Interface changes in a nanobody designed against a bacterial methyltransferase DNA-binding domain

The binder covers a helical face of the target and the loops beside it, a surface where acidic side chains surround a patch of aromatic, leucine and arginine residues. The target is a bacterial methylated-DNA-[protein]-cysteine S-methyltransferase DNA binding domain-containing protein, and the binder is a 126-residue nanobody. All structures and rankings come from computed models of the complex, not from measurement.

Target sequence: MQPFTQAVIEQIKSIPAGKVMTYGGIAAAAGSPRAARQVVRILHSMSGKYDLPWHRVVNAKGEIALLDDESRFRQRSLLEDEGVEFGLNGRIDLSVYGA

Starting design: EVQLVESGGGLVQPGGSLRLSCAASGRVSNIVMEAWYRQAPGKGRELVAGIGRRGHEAYADSVKGRFTISRDNAKNTLYLQMNSLRPEDTAVYYCAALDSGRARSFEGLGDDYDYWGQGTLVTVSS

Modelled complex:
């Protein structure tokens, strides 16, 4: 496993229940601040294998970035069950819920 | 373990209404989300409506404004009220429930649900 991939997996695993990180924040914490697209790719390939809490990863606006309704429903429901609140605009306040 | 039993399917004319029920039994306290799926002949299974334990609801675009998901926590029963039914709503309808709170696949679909009912057939035809 490449060192960046391992660091991304470790960052995502460390996100506590009720908290979120952004794709870019994970990339930066893993040592490559401009590699947010690689974080998305790692989530696609590794989430099942490593049982990653992928639902705790959102975009820089605090929004669910998934395109399909089913995936957005699942992510929001999982986050709300952990105590994360969504604003009227569908955004999570990252100053409150950011890890 | 949780068992899910659907009921309420049947034959209905276009424009009609039908209410589906999904009774849950067993260890239901850990269920974090529930959903209705449907599968028409020759098509894949698709989400119709979902409801999280905290009450967030989601609907497929094709049913918005016509279908309403709800649950009765005292009866551990999930409902789907279907109004203004159309022939394209013809399908086997399934209820599904998730009791883990973690999905194994990023952008995963219905395969991640832990429990499924047997299905109930809805036919919309004149």
């Amino acid at each position: 496993m490449q060192p960046f991939t391992q660091a991304v997996i470790e960052q995502i695993k460390s996100i506590p229940a009720g908290k979120v990180m952004t794709y870019g924040g994970i990339a930066a914490a893993a040592g490559s601040p401009r590699a947010a697209r690689q974080v998305v790719r790692i989530l696609h390939s590794m989430s099942g294998k490593y049982d990653l809490p992928w639902h705790r990863v959102v975009n820089a606006k605090g929004e669910i970035a998934l395109l399909d309704d089913e995936s957005r429903f699942r992510q929001r429901s999982l986050l709300e069950d952990e105590g994360v609140e969504f604003g009227l605009n569908g955004r999570i306040d990252l100053s409150v819920y950011g890890a | 373990e949780v068992q899910l039993v659907e009921s309420g399917g049947g034959l209905v004319q276009p424009g009609g209404s039908l209410r589906l029920s999904c009774a849950a039994s067993g260890r239901v306290s850990n269920i974090v989300m529930e959903a209705w799926y449907r599968q028409a002949p020759g098509k894949g299974r698709e989400l119709v409506a979902g409801i999280g334990r905290r009450g967030h609801e989601a609907y497929a675009d094709s049913v918005k404004g016509r279908f309403t998901i709800s649950r009765d926590n005292a009866k551990n029963t999930l409902y789907l009220q279907m109004n203004s039914l159309r022939p394209e709503d013809t399908a086997v309808y399934y209820c599904a429930a998730l009791d883990s709170g973690r999905a194994r696949s990023f952008e995963g679909l219905g395969d991640d649900y832990d429990y499924w009912g047997q299905g109930t057939l809805v036919t919309v035809s004149s």

In the starting model, all three binding loops (CDR1 to CDR3) take part. Binder Met33 in CDR1 rests against target Phe73, Arg74, Ser77 and Leu78, while binder Phe106 in CDR3 lies among target Leu43, His44, Trp54 and Leu66. Salt bridges join binder Arg53, Arg102 and Asp112 to target Asp81, Asp51 and Arg74, respectively. Each variant is made from the running best, initially this design, and compared with it. Residues below belong to the binder unless marked as the target's.

The first variant, with H56W and A58V in CDR2 and A103T in CDR3, ranks far lower. Originally His56 touches target Arg76, Ala58 touches target Phe73, and Ala103 makes a backbone hydrogen bond with target Trp54. All three replacements add bulk and may crowd these contacts, but the variant cannot be placed reliably enough to tell.

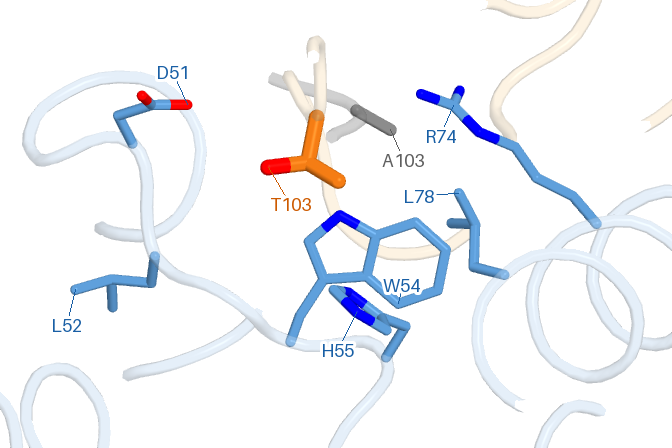
A103T near target Trp54, His55 and Leu78, with the old side chain in gray, the new one in orange and target residues in blue. Each close-up shows one of several predicted models, with close polar atoms joined by dashes; the text counts only contacts that most of the models share.

Combining G50K in CDR2 with R104Y and L109D in CDR3 gives a much lower rank. The original residues only graze the surface, Gly50 doing so at target Phe73. A lysine may not fit where that glycine sits, although the model offers no dependable new contacts to confirm it.

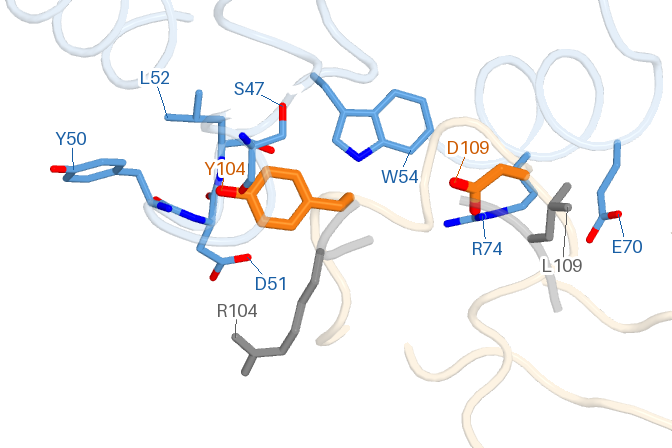
R104Y and L109D near target Asp51, Glu70 and Arg74, with the variant laid onto the earlier pose.

G50V, with F106L and D112Y in CDR3, also ranks far lower. It removes both the aromatic ring beside target Trp54 and the charge paired with target Arg74, and again fills position 50. Its binding mode is unresolved, and any of these could be responsible.

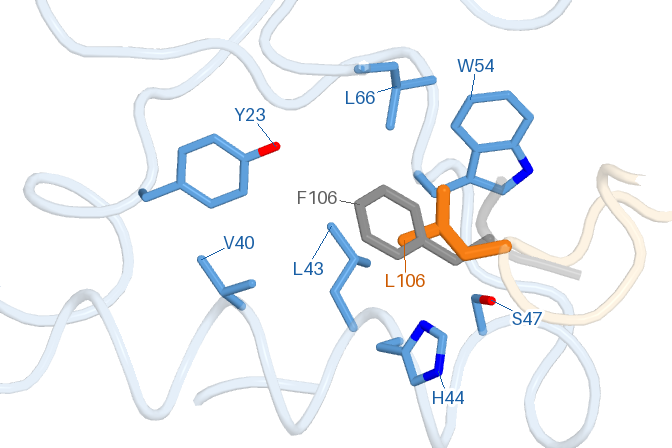
F106L among target Leu43, His44, Trp54 and Leu66.

The variant carrying R53Q and Y59M in CDR2 and G101A and F106Y in CDR3 ranks lower. Neutral glutamine cannot keep the salt bridge to target Asp81, and tyrosine brings a hydroxyl to a largely nonpolar site. Tyr59 and Gly101 have little contact to lose. With the new placement uncertain, these remain possible explanations only.

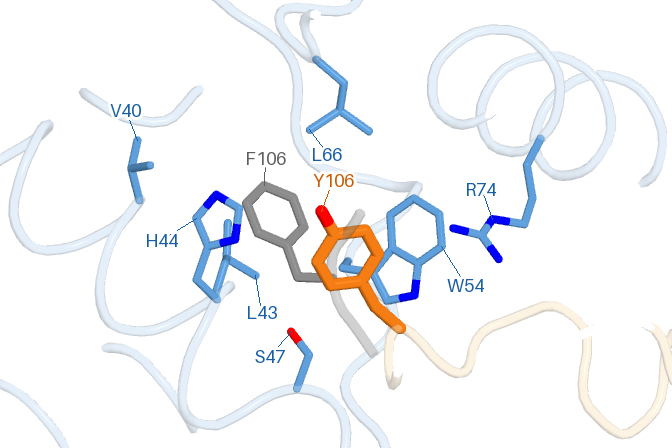
F106Y beside target His44, Trp54 and Leu66.

With G52Q and Y59R in CDR2 and R102H and E107V in CDR3, the rank falls sharply. The changes take away the arginine paired with target Asp51 and the glutamate lying against target His44 and Leu66. They also enlarge a glycine near target Phe73 and Ser77. No trustworthy arrangement emerges to separate these effects.

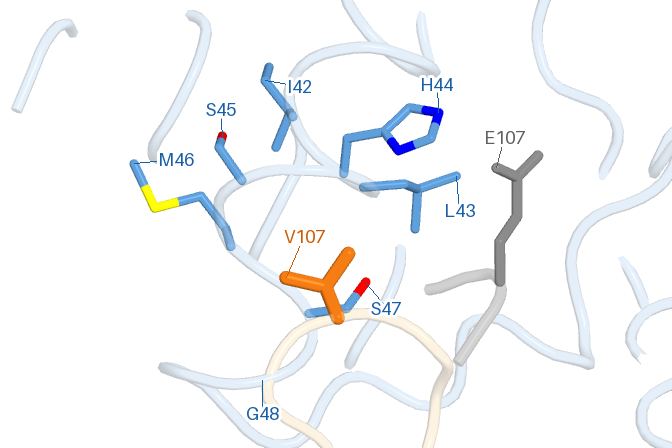
E107V near target Leu43 and His44, with the variant superimposed on the earlier pose.

M33K, together with F106M and Y113D in CDR3, ranks far below the running best. Lysine introduces a charge where methionine lies between target Phe73 and Leu78 and next to the positive target Arg74, which is plausibly costly. The ring at 106 is also lost, and the model does not settle on a clear complex.

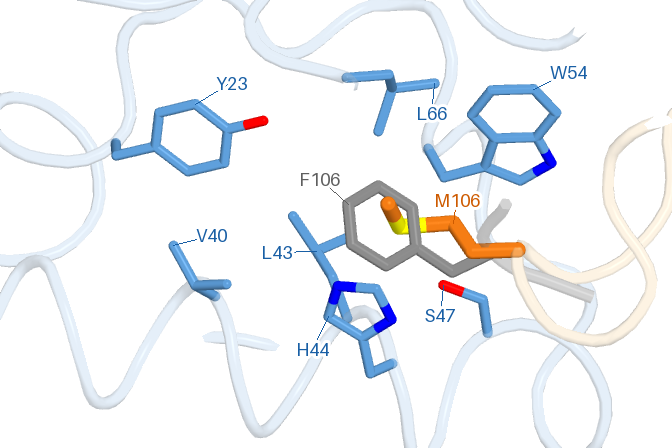
F106M with target Leu43, His44, Trp54 and Leu66.

R53K, joined by R102H, S105Y and L109R in CDR3, ranks about level and is not kept. Lys53 preserves the salt bridge to target Asp81, suggesting that either positive side chain can serve. His102 gives up the bridge to target Asp51, which therefore appears dispensable, while positions 105 and 109 stay at the margin of the interface.

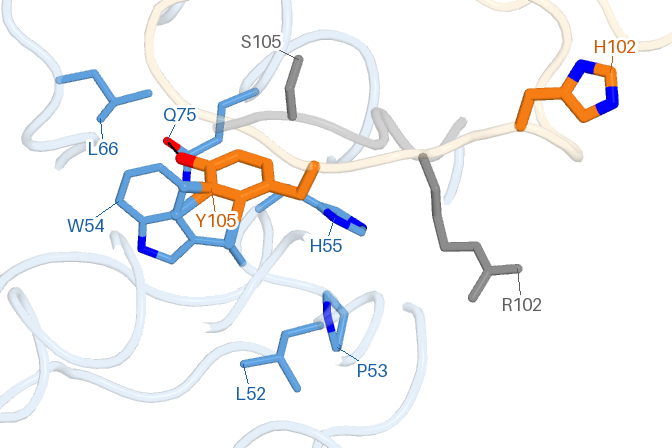
S105Y and R102H near target Trp54 and His55, with the old binder laid onto the new pose.

The set H56R, R102N and F106G ranks far lower. Glycine removes the entire side chain from the patch around target Trp54 and may loosen CDR3, while Asn102 cannot form a salt bridge with target Asp51. The complex is too uncertain to show what Arg56 does near target Arg76.

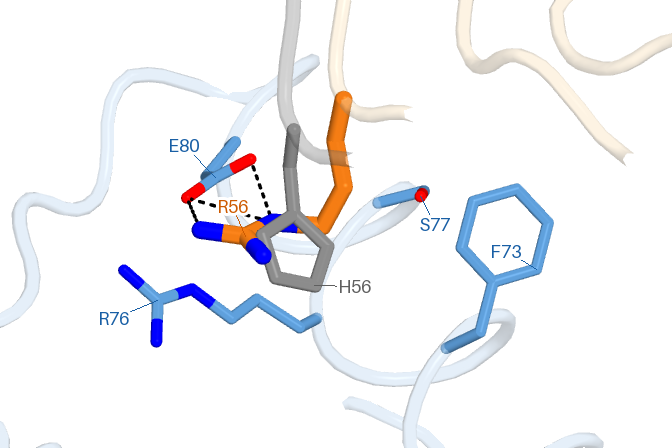
H56R beside target Phe73, Arg76 and Glu80.

Three CDR3 changes, G101R, R102D and F106K, lower the rank. Arg101 finds no steady partner, Asp102 loses the pairing with target Asp51, and Lys106 only brushes target Trp54 and Arg74. Arg104 gains contact with target His55, but Met33 and Ala103 lose their packing against target Leu78 and Trp54, respectively. The lost contacts seem to go largely unreplaced.

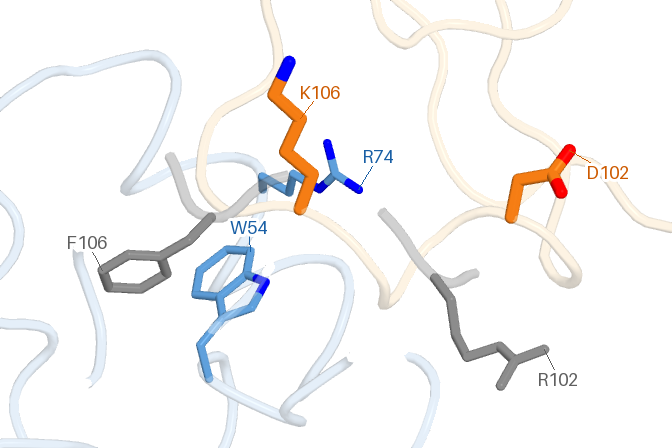
F106K and R102D near target Trp54 and Arg74, with the old binder superimposed on the new pose.

A variant with M33W, H56D, R102K and R104Q ranks much lower. Tryptophan may be too large for the space methionine occupies on the target helix, and Asp56 brings a negative charge toward target Glu80. Neither idea can be checked, because the variant's position on the target is poorly defined.

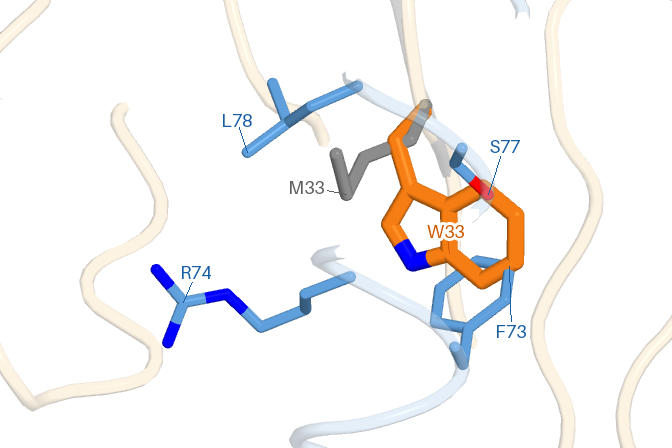
M33W against target Phe73, Arg74, Ser77 and Leu78, with the variant laid onto the earlier pose.

M33I, R104N and D112N together rank higher, and all three enter the running best. Ile33 keeps the same partners as methionine with a branched, less flexible side chain. Where Arg104 skims the surface, the shorter Asn104 hydrogen-bonds to the backbone of target Asp51 and nestles against target Asp51, Leu52 and Pro53. Asn112 exchanges the salt bridge to target Arg74 for a backbone hydrogen bond, and Arg102 loses its own bridge. Closer fit may outweigh these charge pairs, though no single change can be credited.

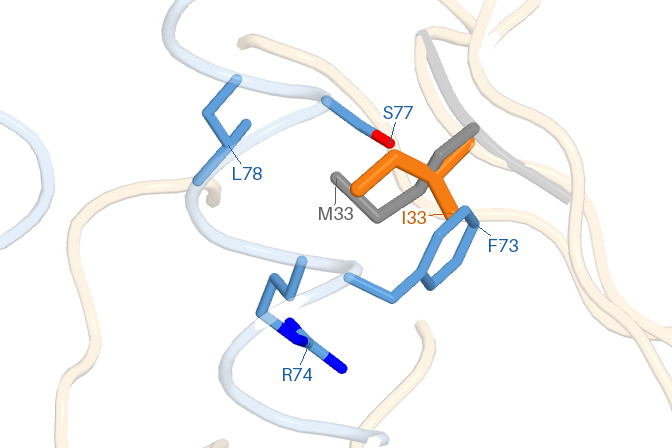
M33I against target Phe73, Arg74, Ser77 and Leu78.

Adding H56R, with D111K and D114S in CDR3, raises the rank, and this variant becomes the running best. In the preceding model, His56 touches target Phe73 and hydrogen-bonds to target Arg76. Arg56 loses that bond but still touches both residues and reaches a salt bridge with target Glu80, despite the like charge of target Arg76 nearby. Lys111 settles against target Glu70, which aspartate hardly reaches, and position 114 stays out of contact. A better charge match with this acidic surface is a likely reason.

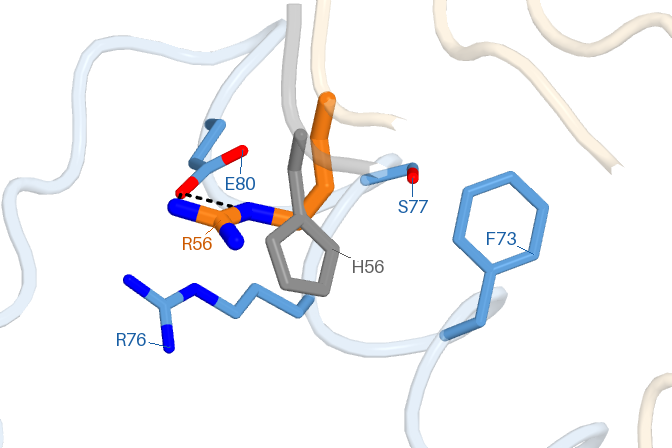
H56R among target Phe73, Arg76, Ser77 and Glu80.

G50F, F106W and L109N rank far lower as a set. Phe106 by now contacts only target His44, whereas Trp106 also reaches target Leu43, Trp54 and Leu66. However, Asn109 gives up leucine's contacts with target His44 and Leu66 and a backbone hydrogen bond to target Ser71. Phe50 meets target Glu70 and Phe73 while Ile33 loses the latter, so the added bulk may displace existing contacts.

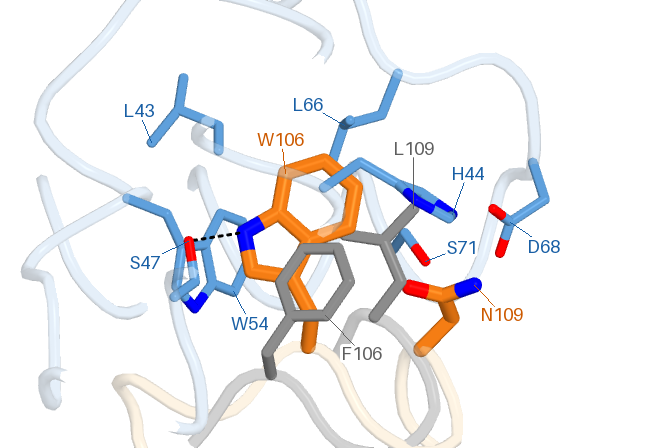
F106W and L109N near target His44, Trp54, Leu66 and Ser71.

N30G in CDR1, combined with N104Y and K111S, ranks lower. Tyr104 covers the same stretch of loop as asparagine and adds target His55, but lacks the hydrogen bond to the backbone of target Asp51. Ser111 scarcely reaches target Glu70. Position 30 has no steady contact in either form, so these two losses are the likelier causes.

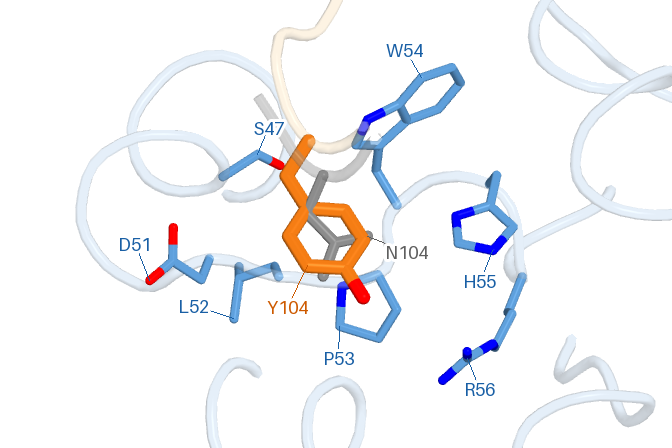
N104Y beside target Asp51, Leu52, Pro53 and His55.

The variant with A58L, R102D, A103V and F106K ranks higher and is carried forward whole. Leu58 extends alanine's contact with target Phe73 to target Asp69 and Glu70. Val103 keeps the backbone hydrogen bond to target Trp54 and the contact with target Leu78, while Asp102 has no steady partner. Lys106 leaves target His44 and forms a hydrogen bond with target Gly48, backbone to backbone. These gains apparently offset some lost packing by Tyr37 and Leu98. R102D and F106K also occur in an earlier, lower-ranking variant, so their value may depend on the surrounding sequence.

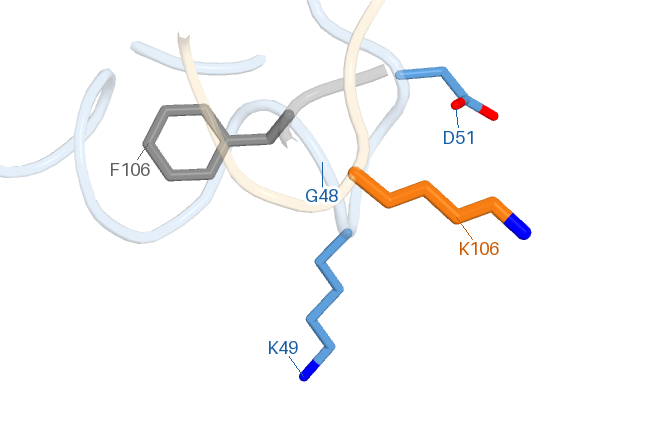
F106K near target Gly48, Lys49 and Asp51, with the old binder laid onto the new pose.

Introducing R53M, R56G and S105F sends the rank far lower. The salt bridges to target Asp81 and Glu80 both disappear. Phe105 spreads across the target loop from Asp51 to His55, but loses serine's backbone hydrogen bond with target Gly48. The broader packing does not seem to compensate for the missing polar interactions.

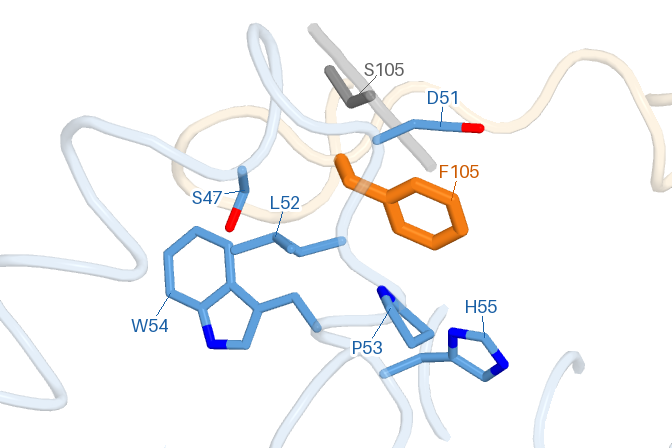
S105F beside target Ser47, Asp51, Pro53, Trp54 and His55.

N30G and E34Q in CDR1, with L58F, leave the rank essentially unchanged, and the running best stands. Neither CDR1 position engages the target steadily before or after. Phe58 retains target Asp69 and Phe73 but loses target Glu70, suggesting that a ring is tolerated here without offering an advantage.

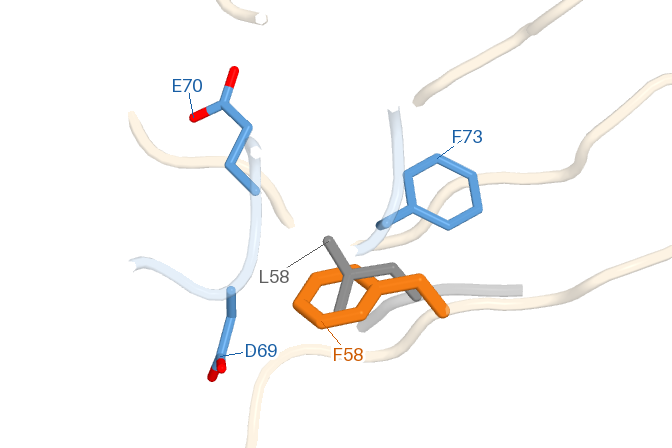
L58F next to target Asp69, Glu70 and Phe73.

V32M in CDR1, with L98W and V103Y in CDR3, ranks far lower. Met32 adds contact with target Leu78, and Trp98 leans on target Arg74. Tyr103, however, shifts from target Leu78 to target Asp51 and His55 and loses the backbone hydrogen bond to target Trp54. Its neighbor Asn104 also loses its hydrogen bond, so the larger side chains may push CDR3 out of register.

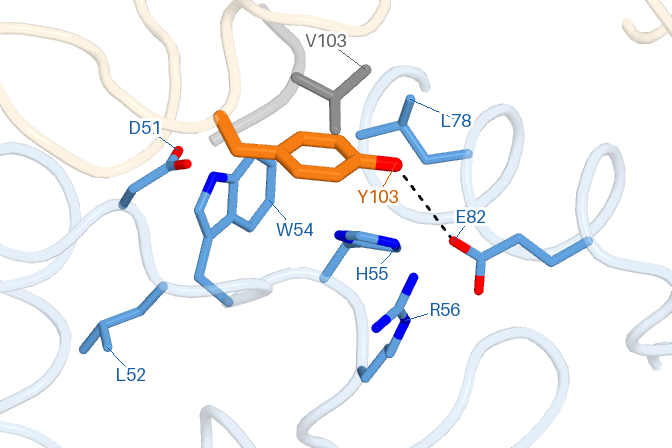
V103Y near target Asp51, Trp54, His55 and Leu78.

The CDR2 changes G52I, R53P and R56I produce a much lower rank. Ile52 gains contact with target Ser77, but Pro53 no longer engages target Asp81, and Ile56 touches target Glu80 with no charge to pair. Leu58 also loses target Asp69 and Glu70. The missing salt bridges are again a plausible cause, possibly compounded by proline reshaping the loop.

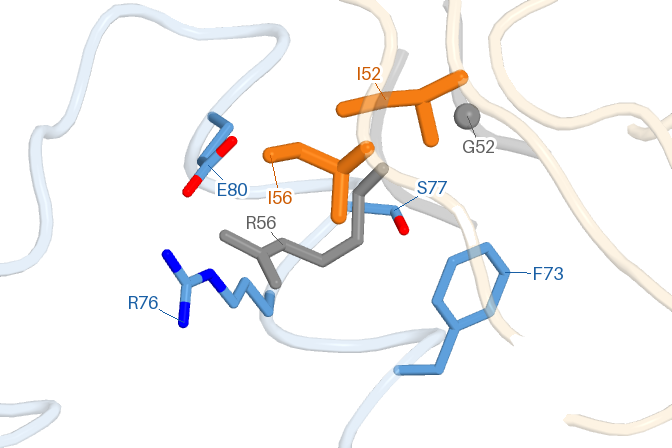
R56I and G52I beside target Phe73, Arg76, Ser77 and Glu80.

The best design overall carries M33I, H56R, A58L, R102D, A103V, R104N, F106K, D111K, D112N and D114S. It ranks far higher than the start, and its interface is predicted with confidence.

Final design: EVQLVESGGGLVQPGGSLRLSCAASGRVSNIVIEAWYRQAPGKGRELVAGIGRRGRELYADSVKGRFTISRDNAKNTLYLQMNSLRPEDTAVYYCAALDSGDVNSKEGLGKNYSYWGQGTLVTVSS

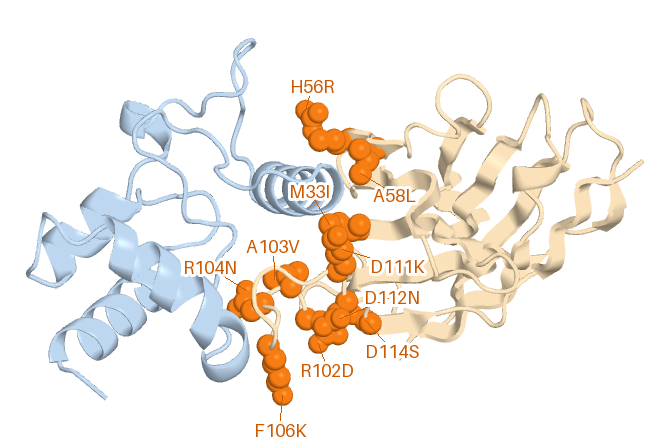
The final complex, with the target in pale blue, the binder in pale orange and side chains that differ from the start as orange spheres.

The predictions favor a binder that covers the target helix with medium-sized nonpolar side chains and meets the surrounding acids with positive ones. Ile33 and Leu58 share target Phe73, and Ile33 and Val103 share target Leu78. Around them, Arg53, Arg56 and Lys111 pair with target Asp81, Glu80 and Asp68, respectively, and lysine appears acceptable at 53. Framework residues Tyr37 and Leu47 add contacts with target Glu70.

In CDR3, the models favor residues that allow hydrogen bonds involving the backbone. These are a small side chain at 103 for target Trp54, asparagine at 104 for target Asp51, Ser105 and Lys106 for target Gly48, and Gly110 and Asn112 for target Arg74. Leu109 covers target Trp54 and Leu66, and in this arrangement position 106 need not be aromatic.

The predictions argue against removing the positive charges at 53 and 56, enlarging Gly50 or Gly52, placing lysine or tryptophan at 33, and trading the hydrogen bonds at 103 to 105 for aromatic bulk. Because every variant combines several changes, each of these preferences is an inference from the pattern of modelled outcomes.